# Side-chain changes in a minibinder against a Katanobacteria four-helix bundle protein

A surface built from adjacent helices poses a mixed chemical problem: a binder must cover nonpolar side chains while accommodating the charged groups beside them. The site on this four-helix bundle protein from Katanobacteria was of that kind, with alanine, valine and leucine interspersed among acidic and basic residues. All structures and binding effects described here were computed, and none was measured experimentally.

Target sequence: MLSRQDQLVERLTKFALDCANLLKSLSLTEQNKIYGKQLVRSSSSIGANYVEATVASSKKEFANCVNIARREAKESLYWLNLLRKVSNSTDFIDLVDESEQILRILSAMVKTSKLE

Starting 64-residue minibinder: MSRAEKIAKRLAKLEKEFQKAADNIKEVSSKLIDSNSDDDQKALEEAVQRLLALAKEIRKVRKQ

Backbone model:
Amino acid sequence: MLSRQDQLVERLTKFALDCANLLKSLSLTEQNKIYGKQLVRSSSSIGANYVEATVASSKKEFANCVNIARREAKESLYWLNLLRKVSNSTDFIDLVDESEQILRILSAMVKTSKLE
Amino acid sequence: MSRAEKIAKRLAKLEKEFQKAADNIKEVSSKLIDSNSDDDQKALEEAVQRLLALAKEIRKVRKQ
């Protein structure tokens, strides 16, 4: 029933919420608070920028919005790996994997939009 | 008012609401960063659903 675009929006939203939920389970160290705040900002920005891409009126605007989403996915992966290291928790493994998949998807979209 | 003018006016209104919804996501995300409560997480999900609904409507109107 959902379009491919809508399915990706749902996936990006879930990713951001999963990141936020996992942070609630961590101890409130200064590192967890600092890195966690960055992760919440970057992960929620992925979906926001992708939705903006879905209403783009040109191929150039679409590519620009998706590229911003891609950079936010890359930043989210960076913060997730830092949080995994400082927390010594396996709970981040699934989110790291999902962030890598999201990054690959968005990177492919950017590459395809530039070939046109 | 012509059909083209009605469509253009409808799109302008929707794009304005879309920008407002996008700005709201930034505000809600900022609150989530500060507190990360269950209510803040629900607010983020609702803000994204609002933005998605507006995007669908914009795409629908543009096809007219």

The binder presented two helices joined by a loop. At one end of the interface, its loop residue N36 lay against target A20 and K24. At the other, binder F18 and I58 met target V55, while binder K56 and R59 formed salt bridges with target D6.

## Round 1: A55Y

The A55Y variant was predicted to bind far less avidly than the starting design. Binder A55, in the second helix, had only grazed target V51, T54 and V55, and with tyrosine the binder could not be placed reliably. The sparse contact may have marked a gap too narrow for a ring. Alanine was retained.

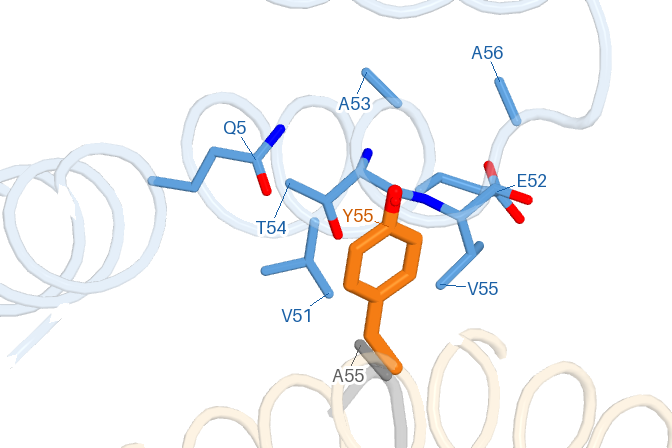
A55Y overlaid on the earlier pose near target V51, T54 and V55, with the old side chain in gray, the new one in orange and target residues in blue. Only one of the repeated predictions is pictured each time, with dashes for its possible hydrogen bonds; some don't hold up in repeat predictions, and the text doesn't count them.

## Round 2: A55F and R62Y

For A55F with R62Y, the computed verdict was a large loss. Binder R62, late in the second helix, had hydrogen-bonded to the backbone of target V55, and the discarded variant had no dependable binding geometry. Crowding at binder position 55 was again plausible, although replacing the arginine could also have contributed.

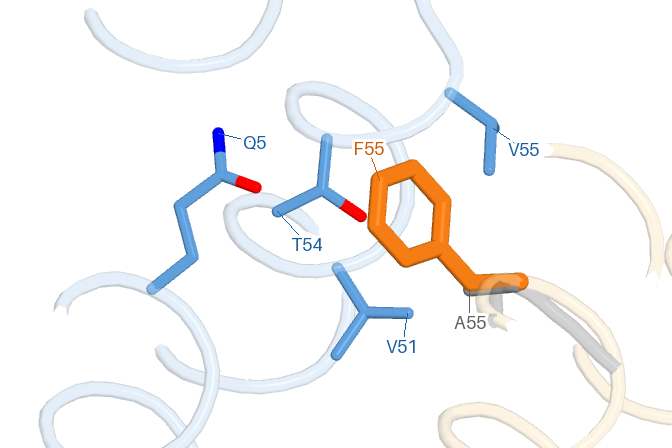
A55F overlaid on the earlier pose, with target Q5, V51, T54 and V55.

## Round 3: L32I and L44I

With L32I and L44I, the complex was expected to be less stable than the starting one, which remained the best. Binder L32, in the first helix, had rested on target A20 and V40, and binder L44, in the second, on target L17 and S44. The variant's placement was uncertain. Isoleucine branches closer to the backbone than leucine, which may have disturbed the fit at either site.

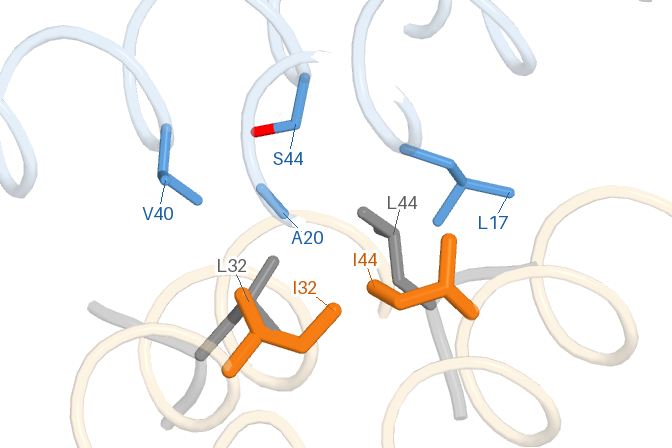
L32I and L44I with target L17, A20, V40 and S44.

## Round 4: E45L

The modelled effect of E45L on binding was neutral, and it was not adopted. Both side chains lay against target L17 from the second helix, suggesting that the methylene groups of glutamate already supplied adequate contact. Elsewhere, binder N36 gained a backbone hydrogen bond to target K24, while binder F18 and Q41 lost contact with target V55 and A20, respectively.

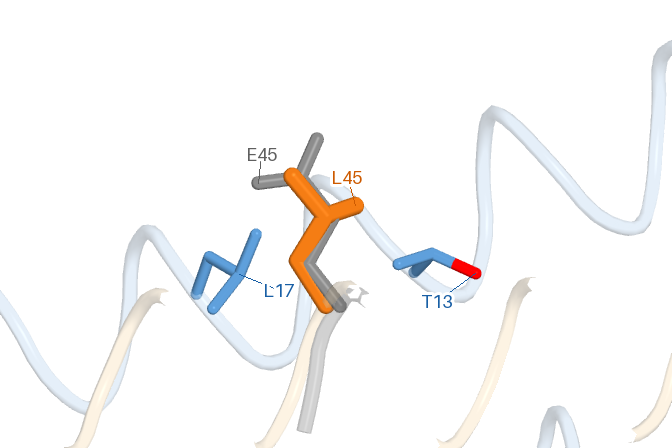
E45L beside target T13 and L17.

## Round 5: Q19H and E45D

A binder carrying Q19H and E45D roughly matched the starting design in predicted binding. Neither residue at position 19, in the first helix, engaged the target consistently, and the shorter aspartate still reached target L17. Binder position 45 thus appeared tolerant of both length and charge. Neither mutation was kept.

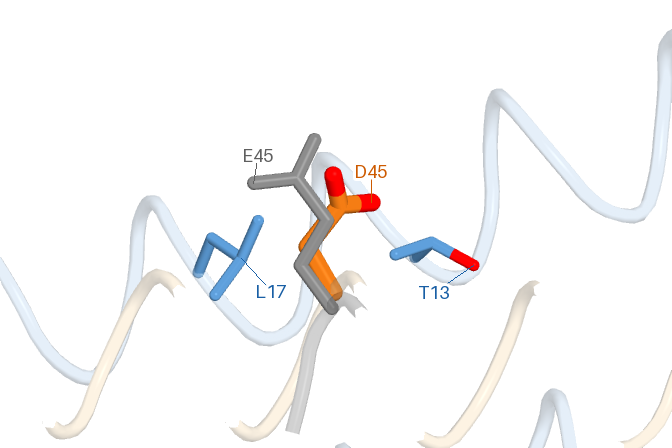
E45D beside target T13 and L17.

## Round 6: Q19H

The variant with Q19H alone was predicted to bind about as well as the starting design. Histidine brushed target E52, where glutamine had made no lasting contact, but this was apparently too peripheral to matter. The starting sequence remained the best design so far.

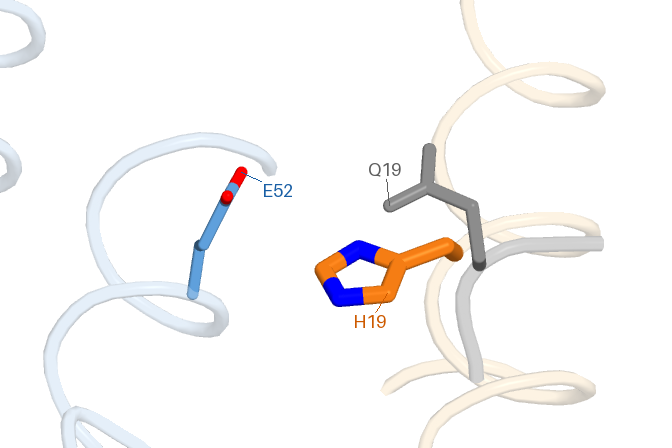
Q19H near target E52.

## Round 7: I33D and N36Y

The pairing of I33D and N36Y registered a loss in computed binding and was dropped. Binder I33, in the first helix, had covered target K37 and V40, while binder N36 had hydrogen-bonded to the backbone of target A20. No reliable arrangement emerged for the variant. Aspartate's short, charged side chain and low helix propensity were possible causes, as was the altered loop.

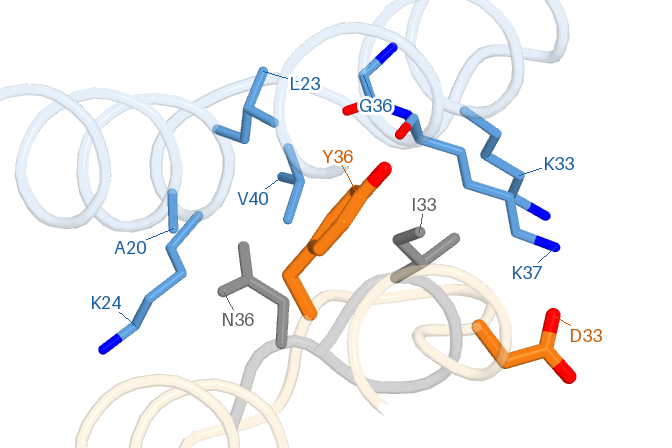
N36Y and I33D among target A20, L23, K24, K37 and V40.

## Round 8: N36H and R62I

On acquiring N36H and R62I, the binder was expected to form a less stable complex, so the starting design stood. Both original residues had hydrogen-bonded to the target backbone, at A20 and V55, respectively. Isoleucine's side chain cannot make such a bond and histidine offers a different geometry, but without a trustworthy pose the cause remained open.

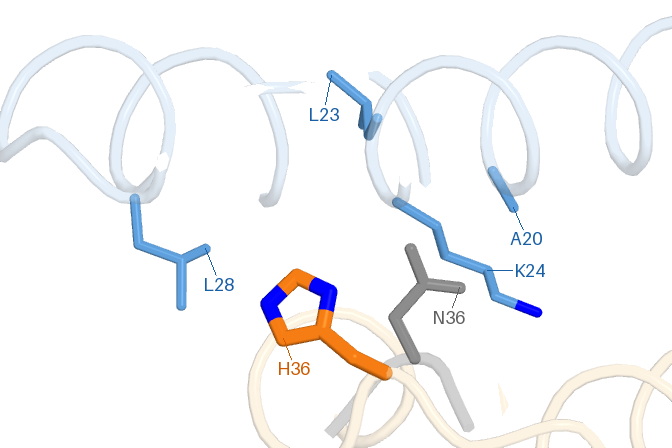
N36H with target A20, L23, K24 and L28.

## Round 9: N36F and Q41I

The joint effect of N36F and Q41I was improved predicted binding, and both entered the best design so far. In the binder loop, phenylalanine gave up the hydrogen bond to target A20 and spread across target L23, K24, L28 and V40. In the second helix, isoleucine preserved glutamine's contacts with target A20 and N21 and added K24.

Broader burial of this largely aliphatic patch, which includes the lysine's hydrocarbon stem, probably outweighed the lost bond, although neither mutation was isolated. The earlier tyrosine and histidine at binder position 36 were more polar and had different accompanying mutations, and either difference could explain the contrast.

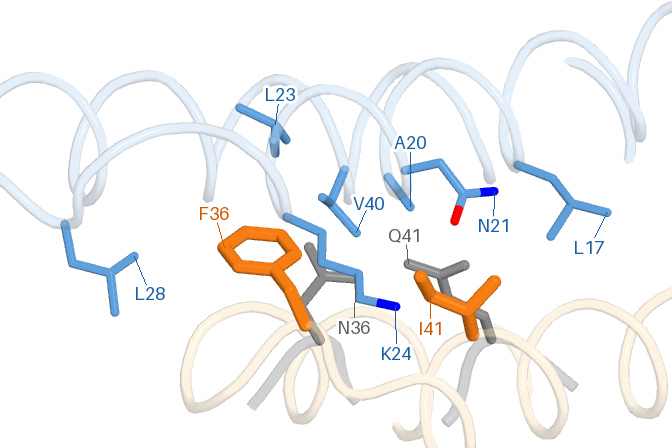
N36F and Q41I with target A20, N21, L23, K24, L28 and V40.

## Round 10: L44V

The L44V variant was predicted to bind far less avidly than the best design so far, and leucine stayed. Both residues touched target L17, so the contacts did not explain the size of the loss. Valine's shorter reach and weaker helical preference may have loosened the middle of the interface.

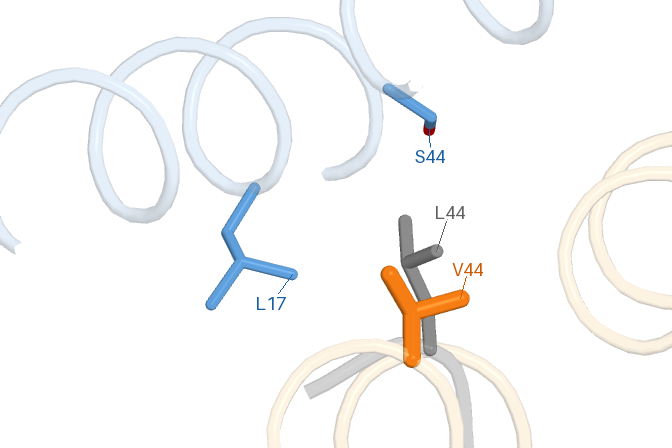
L44V with target L17 and S44.

## Round 11: A55R

For A55R, the computed verdict was a loss. Unlike alanine, arginine packed against target V51, T54 and V55, hydrogen-bonded to T54 and formed a salt bridge with D6. However, binder R59 lost its own bond to target T54, and binder F36 parted from target V40. The larger residue seemed to gain contacts by displacing existing ones, and it was not kept.

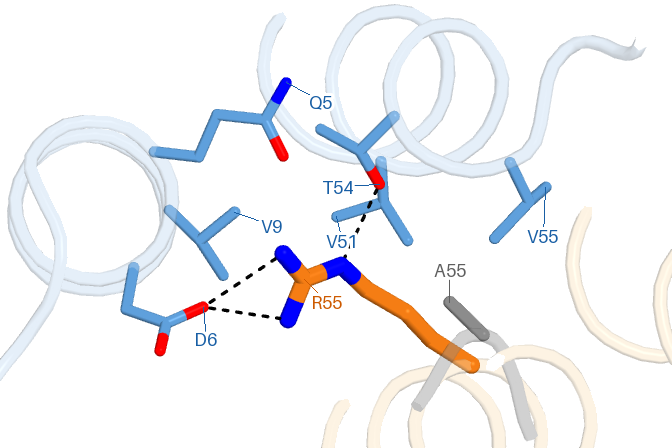
A55R among target D6, V51, T54 and V55.

## Round 12: I33Q

With I33Q, the complex was expected to be far more stable, and the mutation was carried forward. In the best design so far, binder I33 had contacted only target K37, whereas glutamine extended across K37, V40 and R41. Binder D34 also gained a salt bridge with target K37, and binder I25 and L32 gained packing against target A48 and A20, respectively.

A flexible, neutral side chain with a polar tip plausibly suited this border between valine and basic residues. The aspartate of round 7 had been polar too, but had less reach.

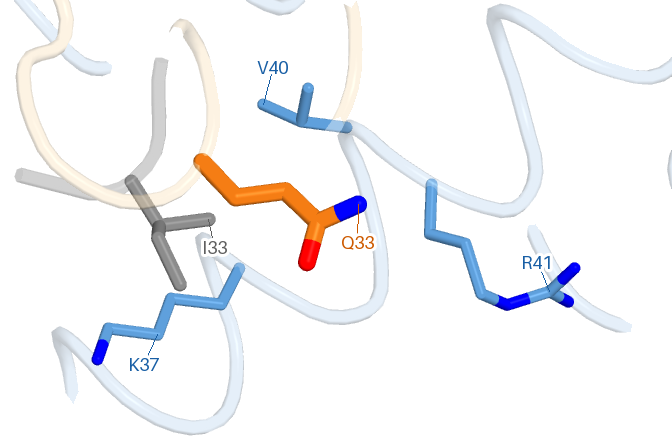
I33Q with target K37, V40 and R41.

## Round 13: V48F and K56R

The binder carrying V48F and K56R, both in the second helix, outperformed the best design so far in predicted binding and replaced it. Valine had reached only target T13, while phenylalanine also covered S44, G47 and A48, although binder I25 and L51 lost contact with that alanine. Arginine preserved lysine's packing and salt bridge with target D6.

These small target residues probably left a shallow hollow suited to a ring. That made V48F an attractive explanation, but its contribution was not separated from that of K56R.

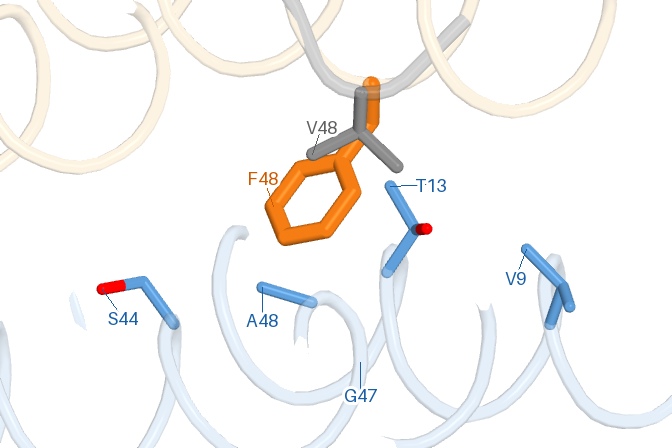
V48F with target T13, S44, G47 and A48.

## Round 14: I41L and R59I

The effect of I41L with R59I was greatly reduced predicted binding, and both were rejected. Leucine retained contact with target A20 and N21 and added K24. In contrast, isoleucine at binder position 59, in the second helix, exchanged a salt bridge to target D6 and a hydrogen bond to target T54 for packing on V55. Losing those polar links was a likely cost, though the leucine could not be cleared.

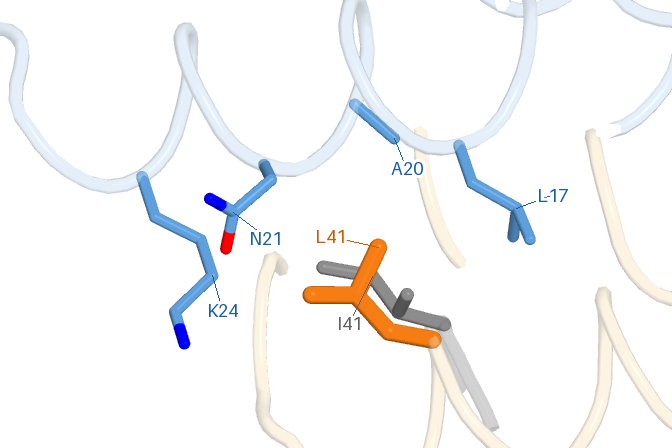
I41L with target L17, A20, N21 and K24.

## Round 15: L52Y and A55L

A binder bearing L52Y and A55L fell far short of the best design so far in modelled binding and was set aside. Binder L52, in the second helix, had touched target D6 and V9, but tyrosine kept only V9. The new leucine merely skimmed target D6, V9, V51, T54 and V55. Farther away, binder S29 lost its hydrogen bond to target S44, suggesting that the added bulk had shifted the binder.

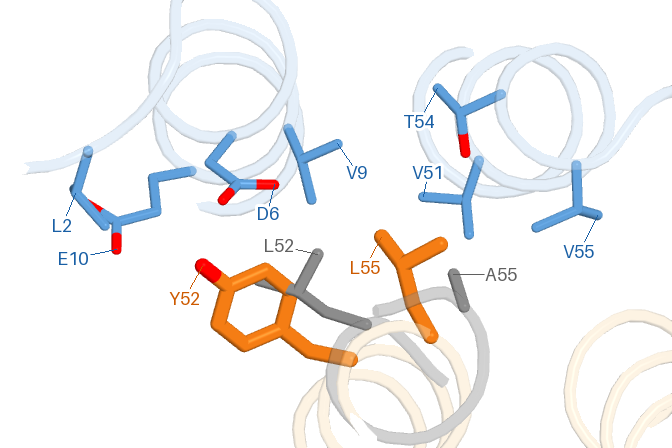
L52Y and A55L among target D6, V9, V51, T54 and V55.

## Round 16: F18E and I41L

The variant with F18E and I41L was predicted to bind far less avidly and was not retained. Binder F18, in the first helix, had covered target V51, E52 and V55. Glutamate removed that packing and brought a negative charge close to target E52, probably adding repulsion. Leucine at binder position 41 traded target N21 for K24, and its share of the loss was unknown.

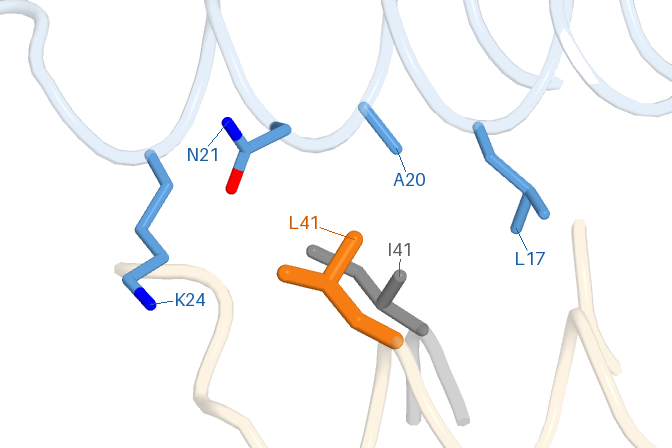
I41L near target L17, A20, N21 and K24.

## Round 17: L32Y and R62I

The combination of L32Y and R62I returned a loss in computed binding and was discarded. Tyrosine kept target V40 but left A20 for L23, G36 and K37. Meanwhile, binder Q33 lost target K37 and V40, and binder S29 lost its bond to target S44. Isoleucine forfeited arginine's hydrogen bond to the target V55 backbone and found no steady replacement. Either end of the interface could have been responsible.

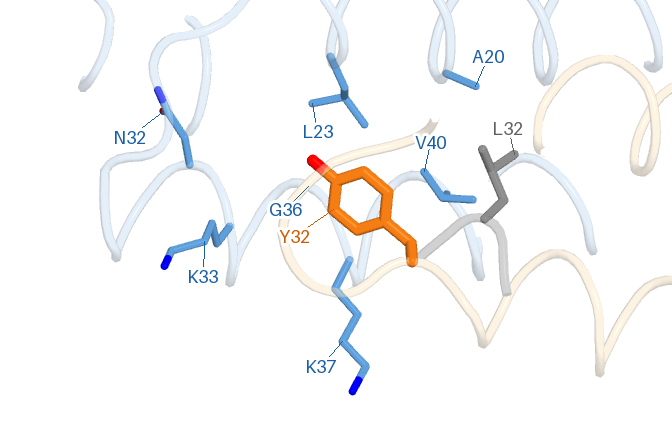
L32Y with target A20, L23, G36, K37 and V40.

## Round 18: I41V and R59K

With I41V and R59K, the complex was expected to be far less stable, and neither was adopted. Valine made only glancing contact around target A20 and N21, where isoleucine had packed. Lysine hydrogen-bonded to target Q5 in place of arginine's links to D6 and T54. Preserving hydrophobicity and charge was apparently insufficient when side-chain shape changed at both positions.

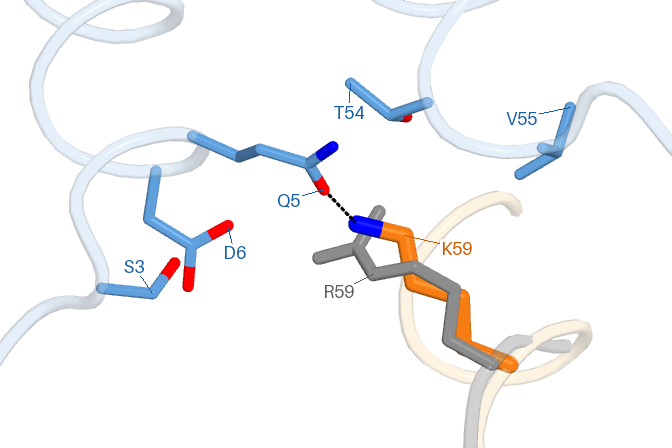
R59K with target Q5, D6, T54 and V55.

## The final design

The best design overall came from round 13 and carried I33Q, N36F, Q41I, V48F and K56R. It was predicted to bind far better than the starting design, with a confidently modelled interface.

Final sequence: MSRAEKIAKRLAKLEKEFQKAADNIKEVSSKLQDSFSDDDIKALEEAFQRLLALAREIRKVRKQ

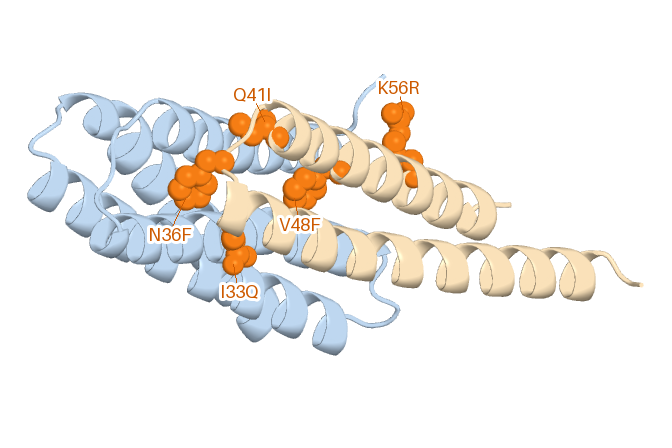
The final complex, with the target in pale blue, the binder in pale orange and side chains that differ from the start as orange spheres.

## What the target wanted from a binder

The predictions favored a nonpolar strip along the binder: F36, L32 and I41 over the patch around target A20, L23 and V40, leucine at 44 against target L17, F48 over target G47 and A48, and F18 against target V51 and V55. Polar groups flanked this strip. Binder Q33, the only individually established gain, lay along target K37 and R41, while binder D34 and D38 paired with target K37 and K24. Binder S29 bonded to target S44, and the arginines at 56, 59 and 62 held target D6, T54 and the V55 backbone between them.

Binder positions 19 and 45 tolerated the changes tried. The predictions most clearly disfavored enlarging binder A55 or shortening L44 to valine. On the weaker evidence of paired mutations, they also favored keeping binder L32, I41, L52, R59 and R62, and avoiding an acidic residue opposite target E52.